Scientist: The surface this nanobody covers is mostly helical, with a short stretch of strand alongside. It belongs to an addiction module antitoxin from the Bacteroidota/Chlorobiota group.

Target sequence: MSYTVIIVKSAKKQIIKLPAFAIKEIFKKLIELETTPFPHGYKKLSGFENLYRVRVGQYRIIYYVDNNILIITVVKIGHRKDVYRL

Starting nanobody: QVQLQESGGGLVQPGGSLRLSCAASGFTVGDSVMSWVRQAPGEGREWVSTISRGDGSTYYADSVKGRFTIARDNVKNTLYLLMDSLKSDDTAVYYCARLDFTYDLRIYWGQGTQVTVSS

In silico complex, binder last:
């Protein structure tokens, strides 16, 4: 089963300012998510339906999974200490 | 419309070399993060290499480091994978992938090109 990863505009802004090595690691994780939406070490976020996070080094990717249309929506990317803020 | 078309695959003996090409249209390869990803029969996708946008920093999987080289030509708008010292373990379909930072906020994939390393 294959998903399509979509990245919202605000998350795109977060990715483009990261160092090149971090962007490469994020790209690897996004590729993985398209075939494995719940990879080892994923976590469901409390209080939200179908909202999850995965780790990429010191960064976290927060994403929504829609199993009906096979779309993963990346809504936030940030440093672990900042990513859960508004 | 974004399009990616791989070519240059084929049958090669162990120790041989190939150059894969990924012709791009609808965007400029130098403005995107571009990757090669391969998939052997019955296996999951394996990341091979990435070239960063702008300065062109390159990254490789440990399994190919020292043998493969990712490159791009912004004039021809083409991504390359130069493969040397090929082994049977390198047999796979090779895909070109683009991480978009424009209005098309997704990963774009080519159709793939088959590389077969066999005696």
């Amino acid at each position: 089963m294959s998903y399509t990863v979509i990245i919202v505009k605000s998350a795109k802004k977060q990715i483009i300012k990261l160092p090149a090595f971090a962007i490469k690691e994020i790209f690897k994780k996004l590729i993985e998510l398209e075939t494995t939406p719940f990879p080892h070490g994923y976590k469901k976020l409390s209080g939200f339906e179908n909202l999850y996070r995965v780790r990429v080094g010191q960064y976290r990717i927060i994403y929504y999974v829609d199993n009906n249309i096979l779309i993963i929506t990346v809504v936030k990317i940030g440093h672990r200490k900042d990513v859960y803020r508004l | 419309q974004v399009q990616l078309q791989e070519s240059g695959g084929g049958l090669v003996q162990p120790g041989g070399s190939l150059r894969l090409s990924c012709a791009a249209s609808g965007f400029t390869v130098g403005d995107s993060v571009m990757s090669w990803v391969r998939q052997a029969p019955g296996e999951g996708r394996e990341w091979v290499s990435t070239i960063s946008r702008g300065d062109g920093s390159t990254y490789y999987a440990d399994s190919v480091k020292g043998r493969f080289t990712i490159a791009r030509d912004n004039v021809k708008n083409t991504l390359y994978l130069l493969m040397d010292s090929l082994k049977s373990d390198d047999t796979a379909v090779y895909y070109c992938a683009r991480l978009d930072f424009t209005y098309d906020l997704r990963i774009y994939w080519g159709q793939g090109t088959q590389v077969t390393v066999s005696s």

Numbering runs sequentially along each chain, not by an antibody scheme. How are the variants compared?

Colleague: Each is set against the parent, the best design so far. Structures and binding effects alike come from computation, not measurement.

Scientist: Take F101->D with L105->Y, both in CDR3. F101 rests against target K12, I15 and I16, with a backbone hydrogen bond to K12. L105 touches target I7, V8, K9 and K12, and pairs backbones with I7.

Colleague: Predicted binding is greatly reduced, and no reliable complex emerges. A charge beside two isoleucines is probably costly, though the two swaps are not separated here.

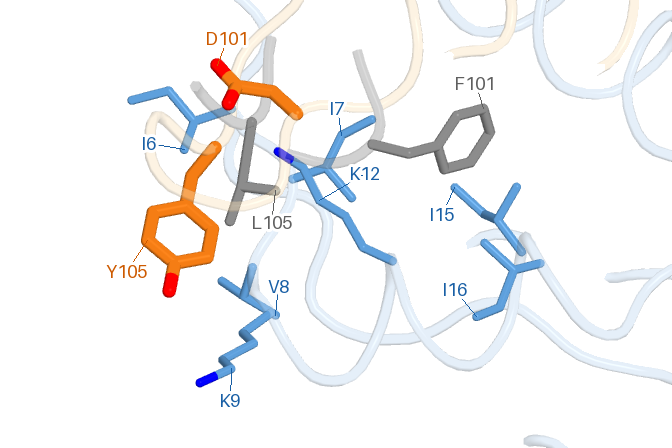
F101->D and L105->Y near target I7, K12, I15 and I16, with old side chains gray, new ones orange and target residues blue. Each close-up shows one of several predicted models, with close polar atoms joined by dashes; the text counts only contacts that most of the models share.

Scientist: And F101->V with L105->Y, starting from those same contacts?

Colleague: The pair is expected to hurt. V101 reaches only target I16, while Y105 keeps I7 and K12 but loses V8 and K9. Valine may be too short, and tyrosine may share the blame.

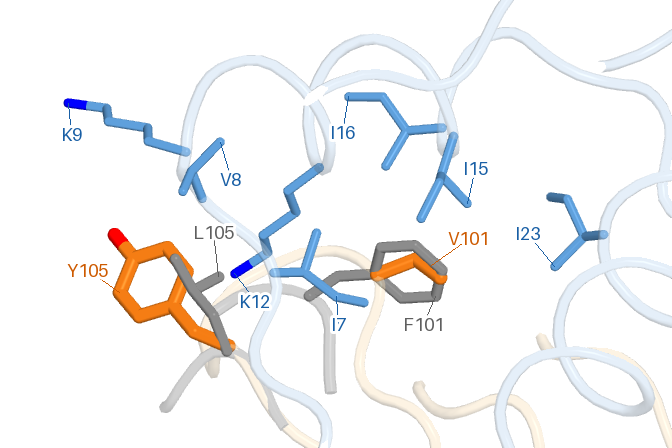
F101->V and L105->Y beside target I7, K12 and I16.

Scientist: What about F101->E alone, where the ring meets target K12, I15 and I16?

Colleague: It is predicted to be highly deleterious. The nanobody has no dependable placement, suggesting that the nearby lysine cannot compensate for putting an acid on a nonpolar patch.

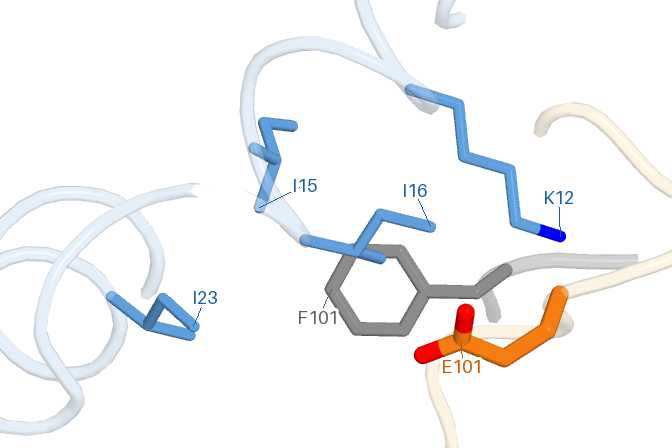
F101->E with target K12, I15, I16 and I23.

Scientist: Suppose F101->Y, on that patch, comes with L105->G, where leucine lies along target I7.

Colleague: That is expected to hurt badly, and the binding geometry becomes uncertain. The added hydroxyl may be hard to bury, or glycine may loosen the backbone that pairs with the target strand.

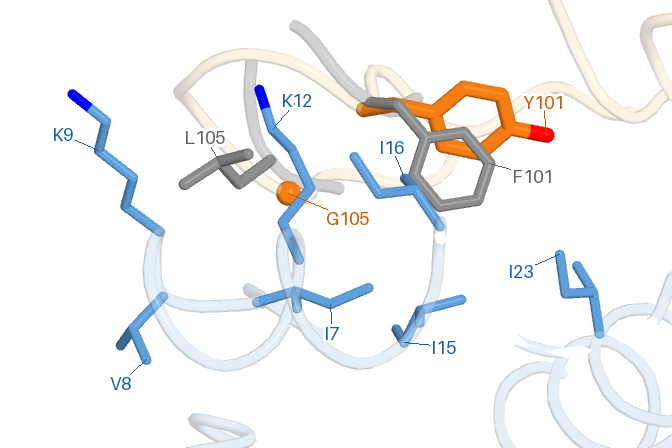
F101->Y and L105->G overlaid on the parent's pose, near target I7, K12 and I16.

Scientist: In CDR1, S35 sits against target F27. What does S35->I do?

Colleague: Predicted binding is sharply reduced. There is no trustworthy pose to inspect, but a bulkier, branched side chain plausibly crowds the target's ring.

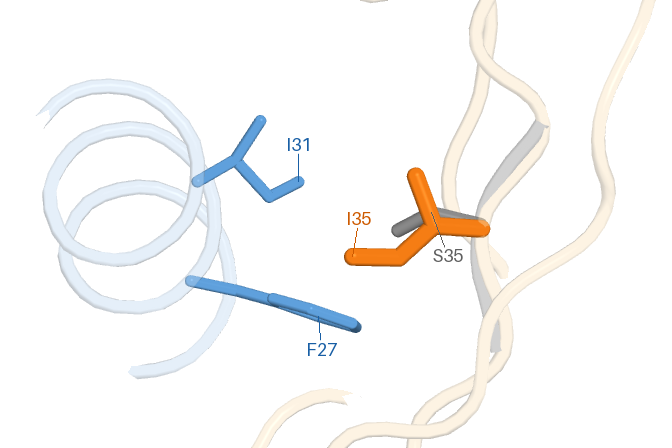
S35->I overlaid on the parent's pose, beside target F27 and I31.

Scientist: I107 in CDR3 contacts target F27, L30 and I31. How does I107->L fare?

Colleague: It is predicted to be very damaging, with no convincing complex. Both residues are hydrophobic and equally large, so the position of the branch may matter against this helix.

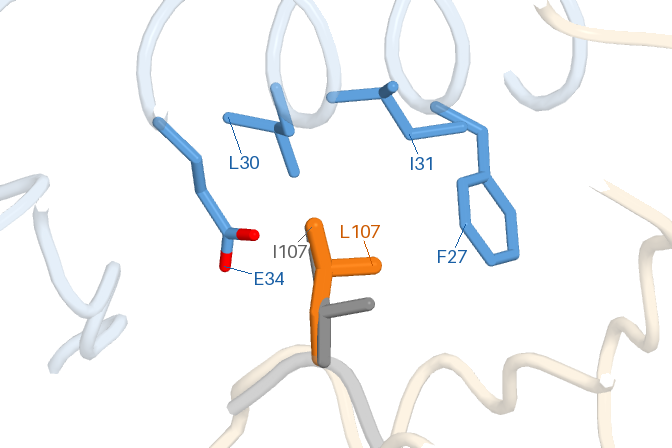
I107->L with target F27, L30, I31 and E34.

Scientist: Consider V33->L with L99->T. V33 in CDR1 touches target I23 and F27, and L99 in CDR3 touches F27 and L30.

Colleague: Together they are expected to hurt severely. The pose is unresolved. Leucine could crowd target F27, or the smaller, polar threonine could leave it poorly covered.

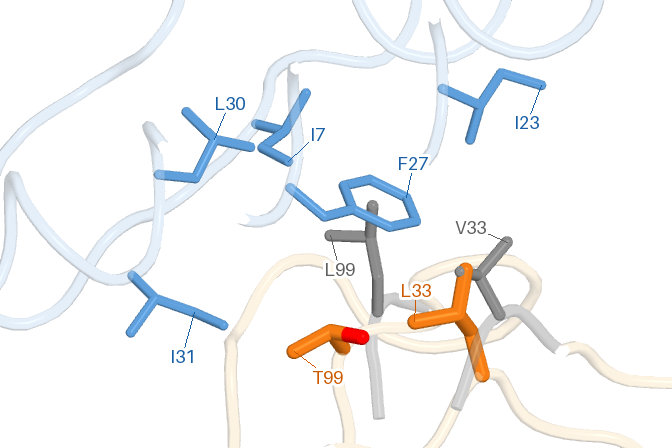
V33->L and L99->T around target I23, F27 and L30.

Scientist: What of R98->F with L99->F? R98 only grazes target F27, which L99 lies against.

Colleague: Predicted binding is reduced, and the new contacts cannot be assigned reliably. Two added rings may be more than this part of CDR3 can accommodate, though either could be responsible.

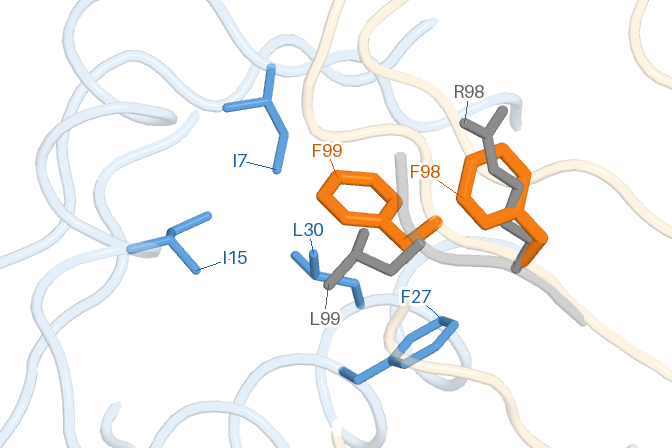
R98->F and L99->F near target F27 and L30.

Scientist: R106 in CDR3 just brushes target T4 and V5. What happens with R106->Q?

Colleague: The swap is predicted to be strongly deleterious, leaving no credible pose. Such faint contacts do not explain the result.

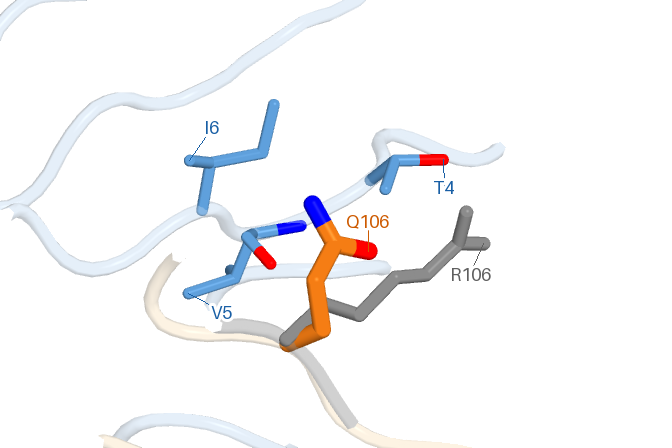
R106->Q overlaid on the parent's pose, by target T4, V5 and I6.

Scientist: How about F101->L, replacing the ring on target K12, I15 and I16?

Colleague: Predicted binding is improved, and this variant becomes the parent. L101 touches all three residues, though without the backbone hydrogen bond. Elsewhere, framework R45 gains target T35 and binder V33 loses target I23. Leucine seems to fit the patch better than a flat ring, while staying nonpolar and reaching farther than valine.

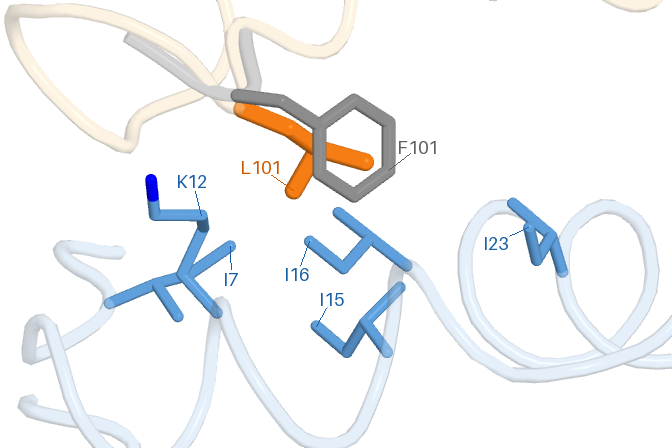
F101->L among target K12, I15 and I16.

Scientist: On that parent, take V33->F with I107->Y. V33 touches target F27, and I107 meets F27, L30, I31 and E34.

Colleague: This is predicted to be severely damaging. No reliable arrangement appears, perhaps because one or both rings overfill the space around target F27.

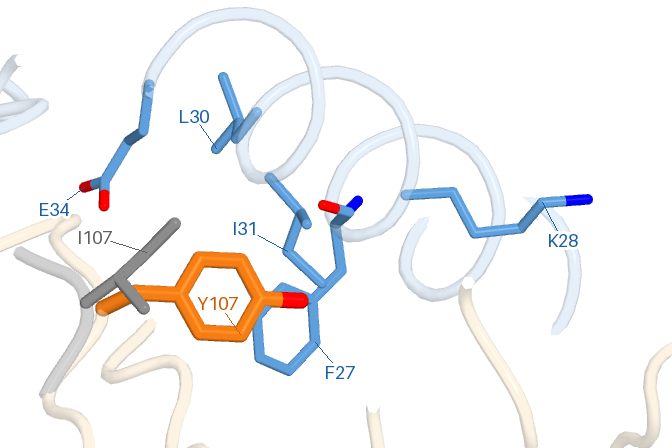
I107->Y overlaid on the parent's pose, against target F27, L30, I31 and E34.

Scientist: L101 now covers target K12, I15 and I16. What does L101->P give?

Colleague: A large reduction in predicted binding, with the pose left in doubt. Proline probably constrains the loop, and it lacks leucine's reach.

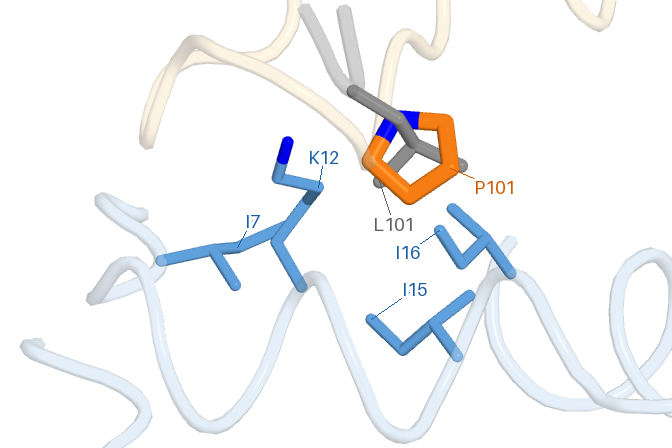
L101->P overlaid on the parent's pose, near target K12, I15 and I16.

Scientist: And L105->A? Here leucine touches target I7, K9 and K12, with its backbone bonded to that of I7.

Colleague: It is predicted to be beneficial, and joins L101 in the parent. A105 keeps the backbone bond and the contacts with I7 and K12, giving up K9. Binder T102 and Y103 gain backbone hydrogen bonds to target K12. A smaller side chain may let the loop settle around that lysine without glycine's floppiness.

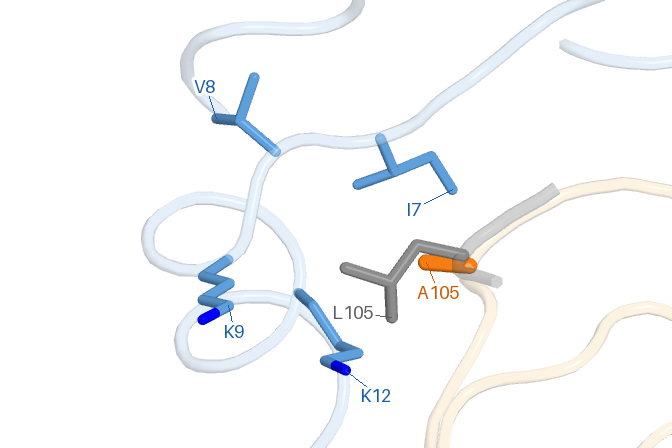
L105->A alongside target I7, V8, K9 and K12.

Scientist: Given that backbone bond from T102 to target K12, what about T102->D?

Colleague: Predicted binding is essentially unchanged, so the parent stays. D102 hardly reaches K12, and hydrogen bonds from binder Y103 to target K12 and from binder R53 to the target I16 backbone disappear. Attraction between acid and lysine might offset those losses, but the contacts do not show it.

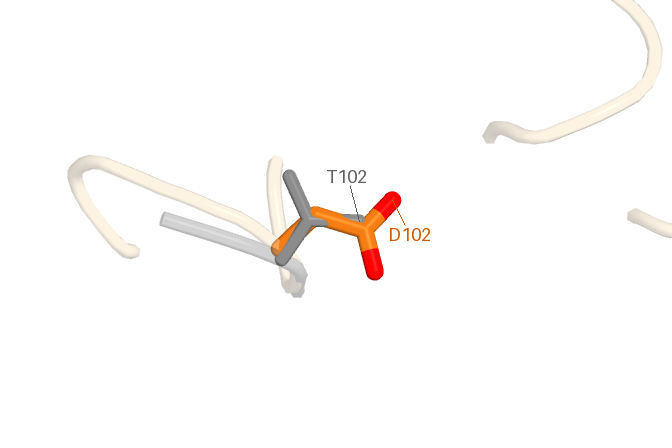
T102->D, with no target residue close enough to be drawn.

Scientist: Neither S57 in CDR2 nor D100 in CDR3 touches the target consistently. How do S57->P and D100->S do together?

Colleague: They are expected to help, and both carry forward. P57 rests on target A20, while S100 makes no steady contact. Binder L101 picks up contact with target K12, and binder Y103 loses its bond to that lysine. Proline may add packing, or removing the acid may suit CDR3; neither swap can be credited alone.

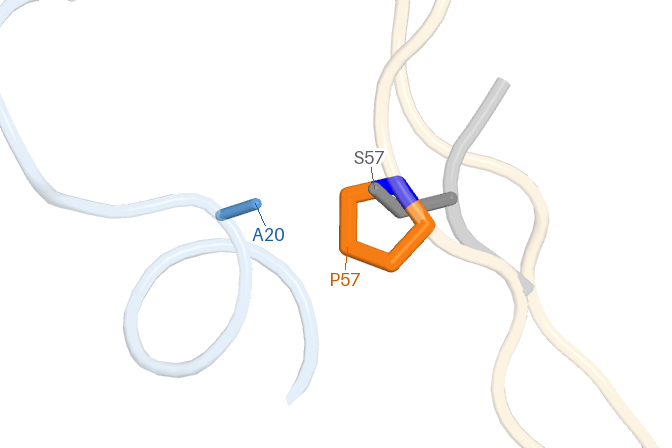
S57->P next to target A20.

Scientist: A105 touches target I7 and K12 and pairs backbones with I7. What is the effect of A105->Y?

Colleague: It is predicted to be highly damaging. Y105 retains those interactions and adds target K9, so the contacts offer no explanation. Its bulk may strain the loop, which would fit alanine outranking leucine.

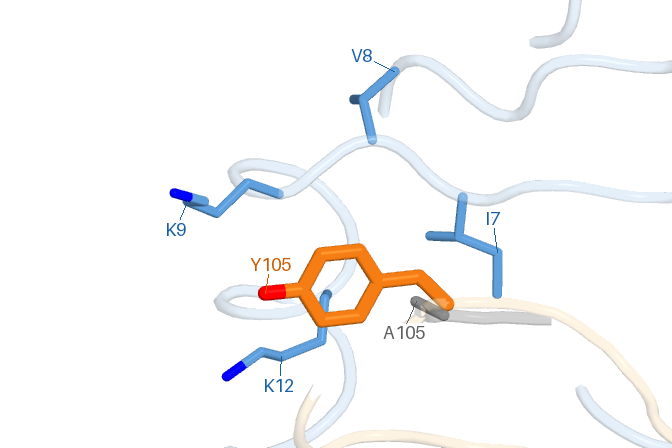
A105->Y beside target I7, V8, K9 and K12.

Scientist: Which design comes out best overall?

Colleague: The one carrying S57->P, D100->S, F101->L and L105->A. Its predicted binding is much improved over the start, and its interface is modelled with confidence.

Its sequence: QVQLQESGGGLVQPGGSLRLSCAASGFTVGDSVMSWVRQAPGEGREWVSTISRGDGPTYYADSVKGRFTIARDNVKNTLYLLMDSLKSDDTAVYYCARLSLTYDARIYWGQGTQVTVSS

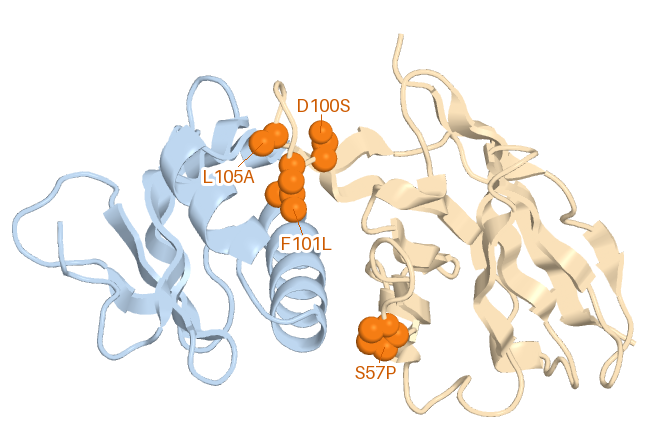
The whole final complex, with the target pale blue, the binder pale orange and side chains that differ from the start as orange spheres.

Scientist: So what does this target want from a binder?

Colleague: The predictions favor closely fitted, largely nonpolar packing. Binder V33, S35, A97, L99 and I107 surround target F27, and every variant adding bulk there fares worse. Leucine is the preferred residue tried at binder 101, against target K12, I15 and I16. At 105, small alanine is favored, its backbone paired with target I7. Proline at 57, on target A20, is favored together with serine at 100.

Binder W47, T50 and Y59 cover target K24, and W109 touches target I31 and hydrogen-bonds to E34, though no swap tests them. The predictions argue for keeping I107 and R106, and against acids or proline at 101, isoleucine at 35 and tyrosine at 105.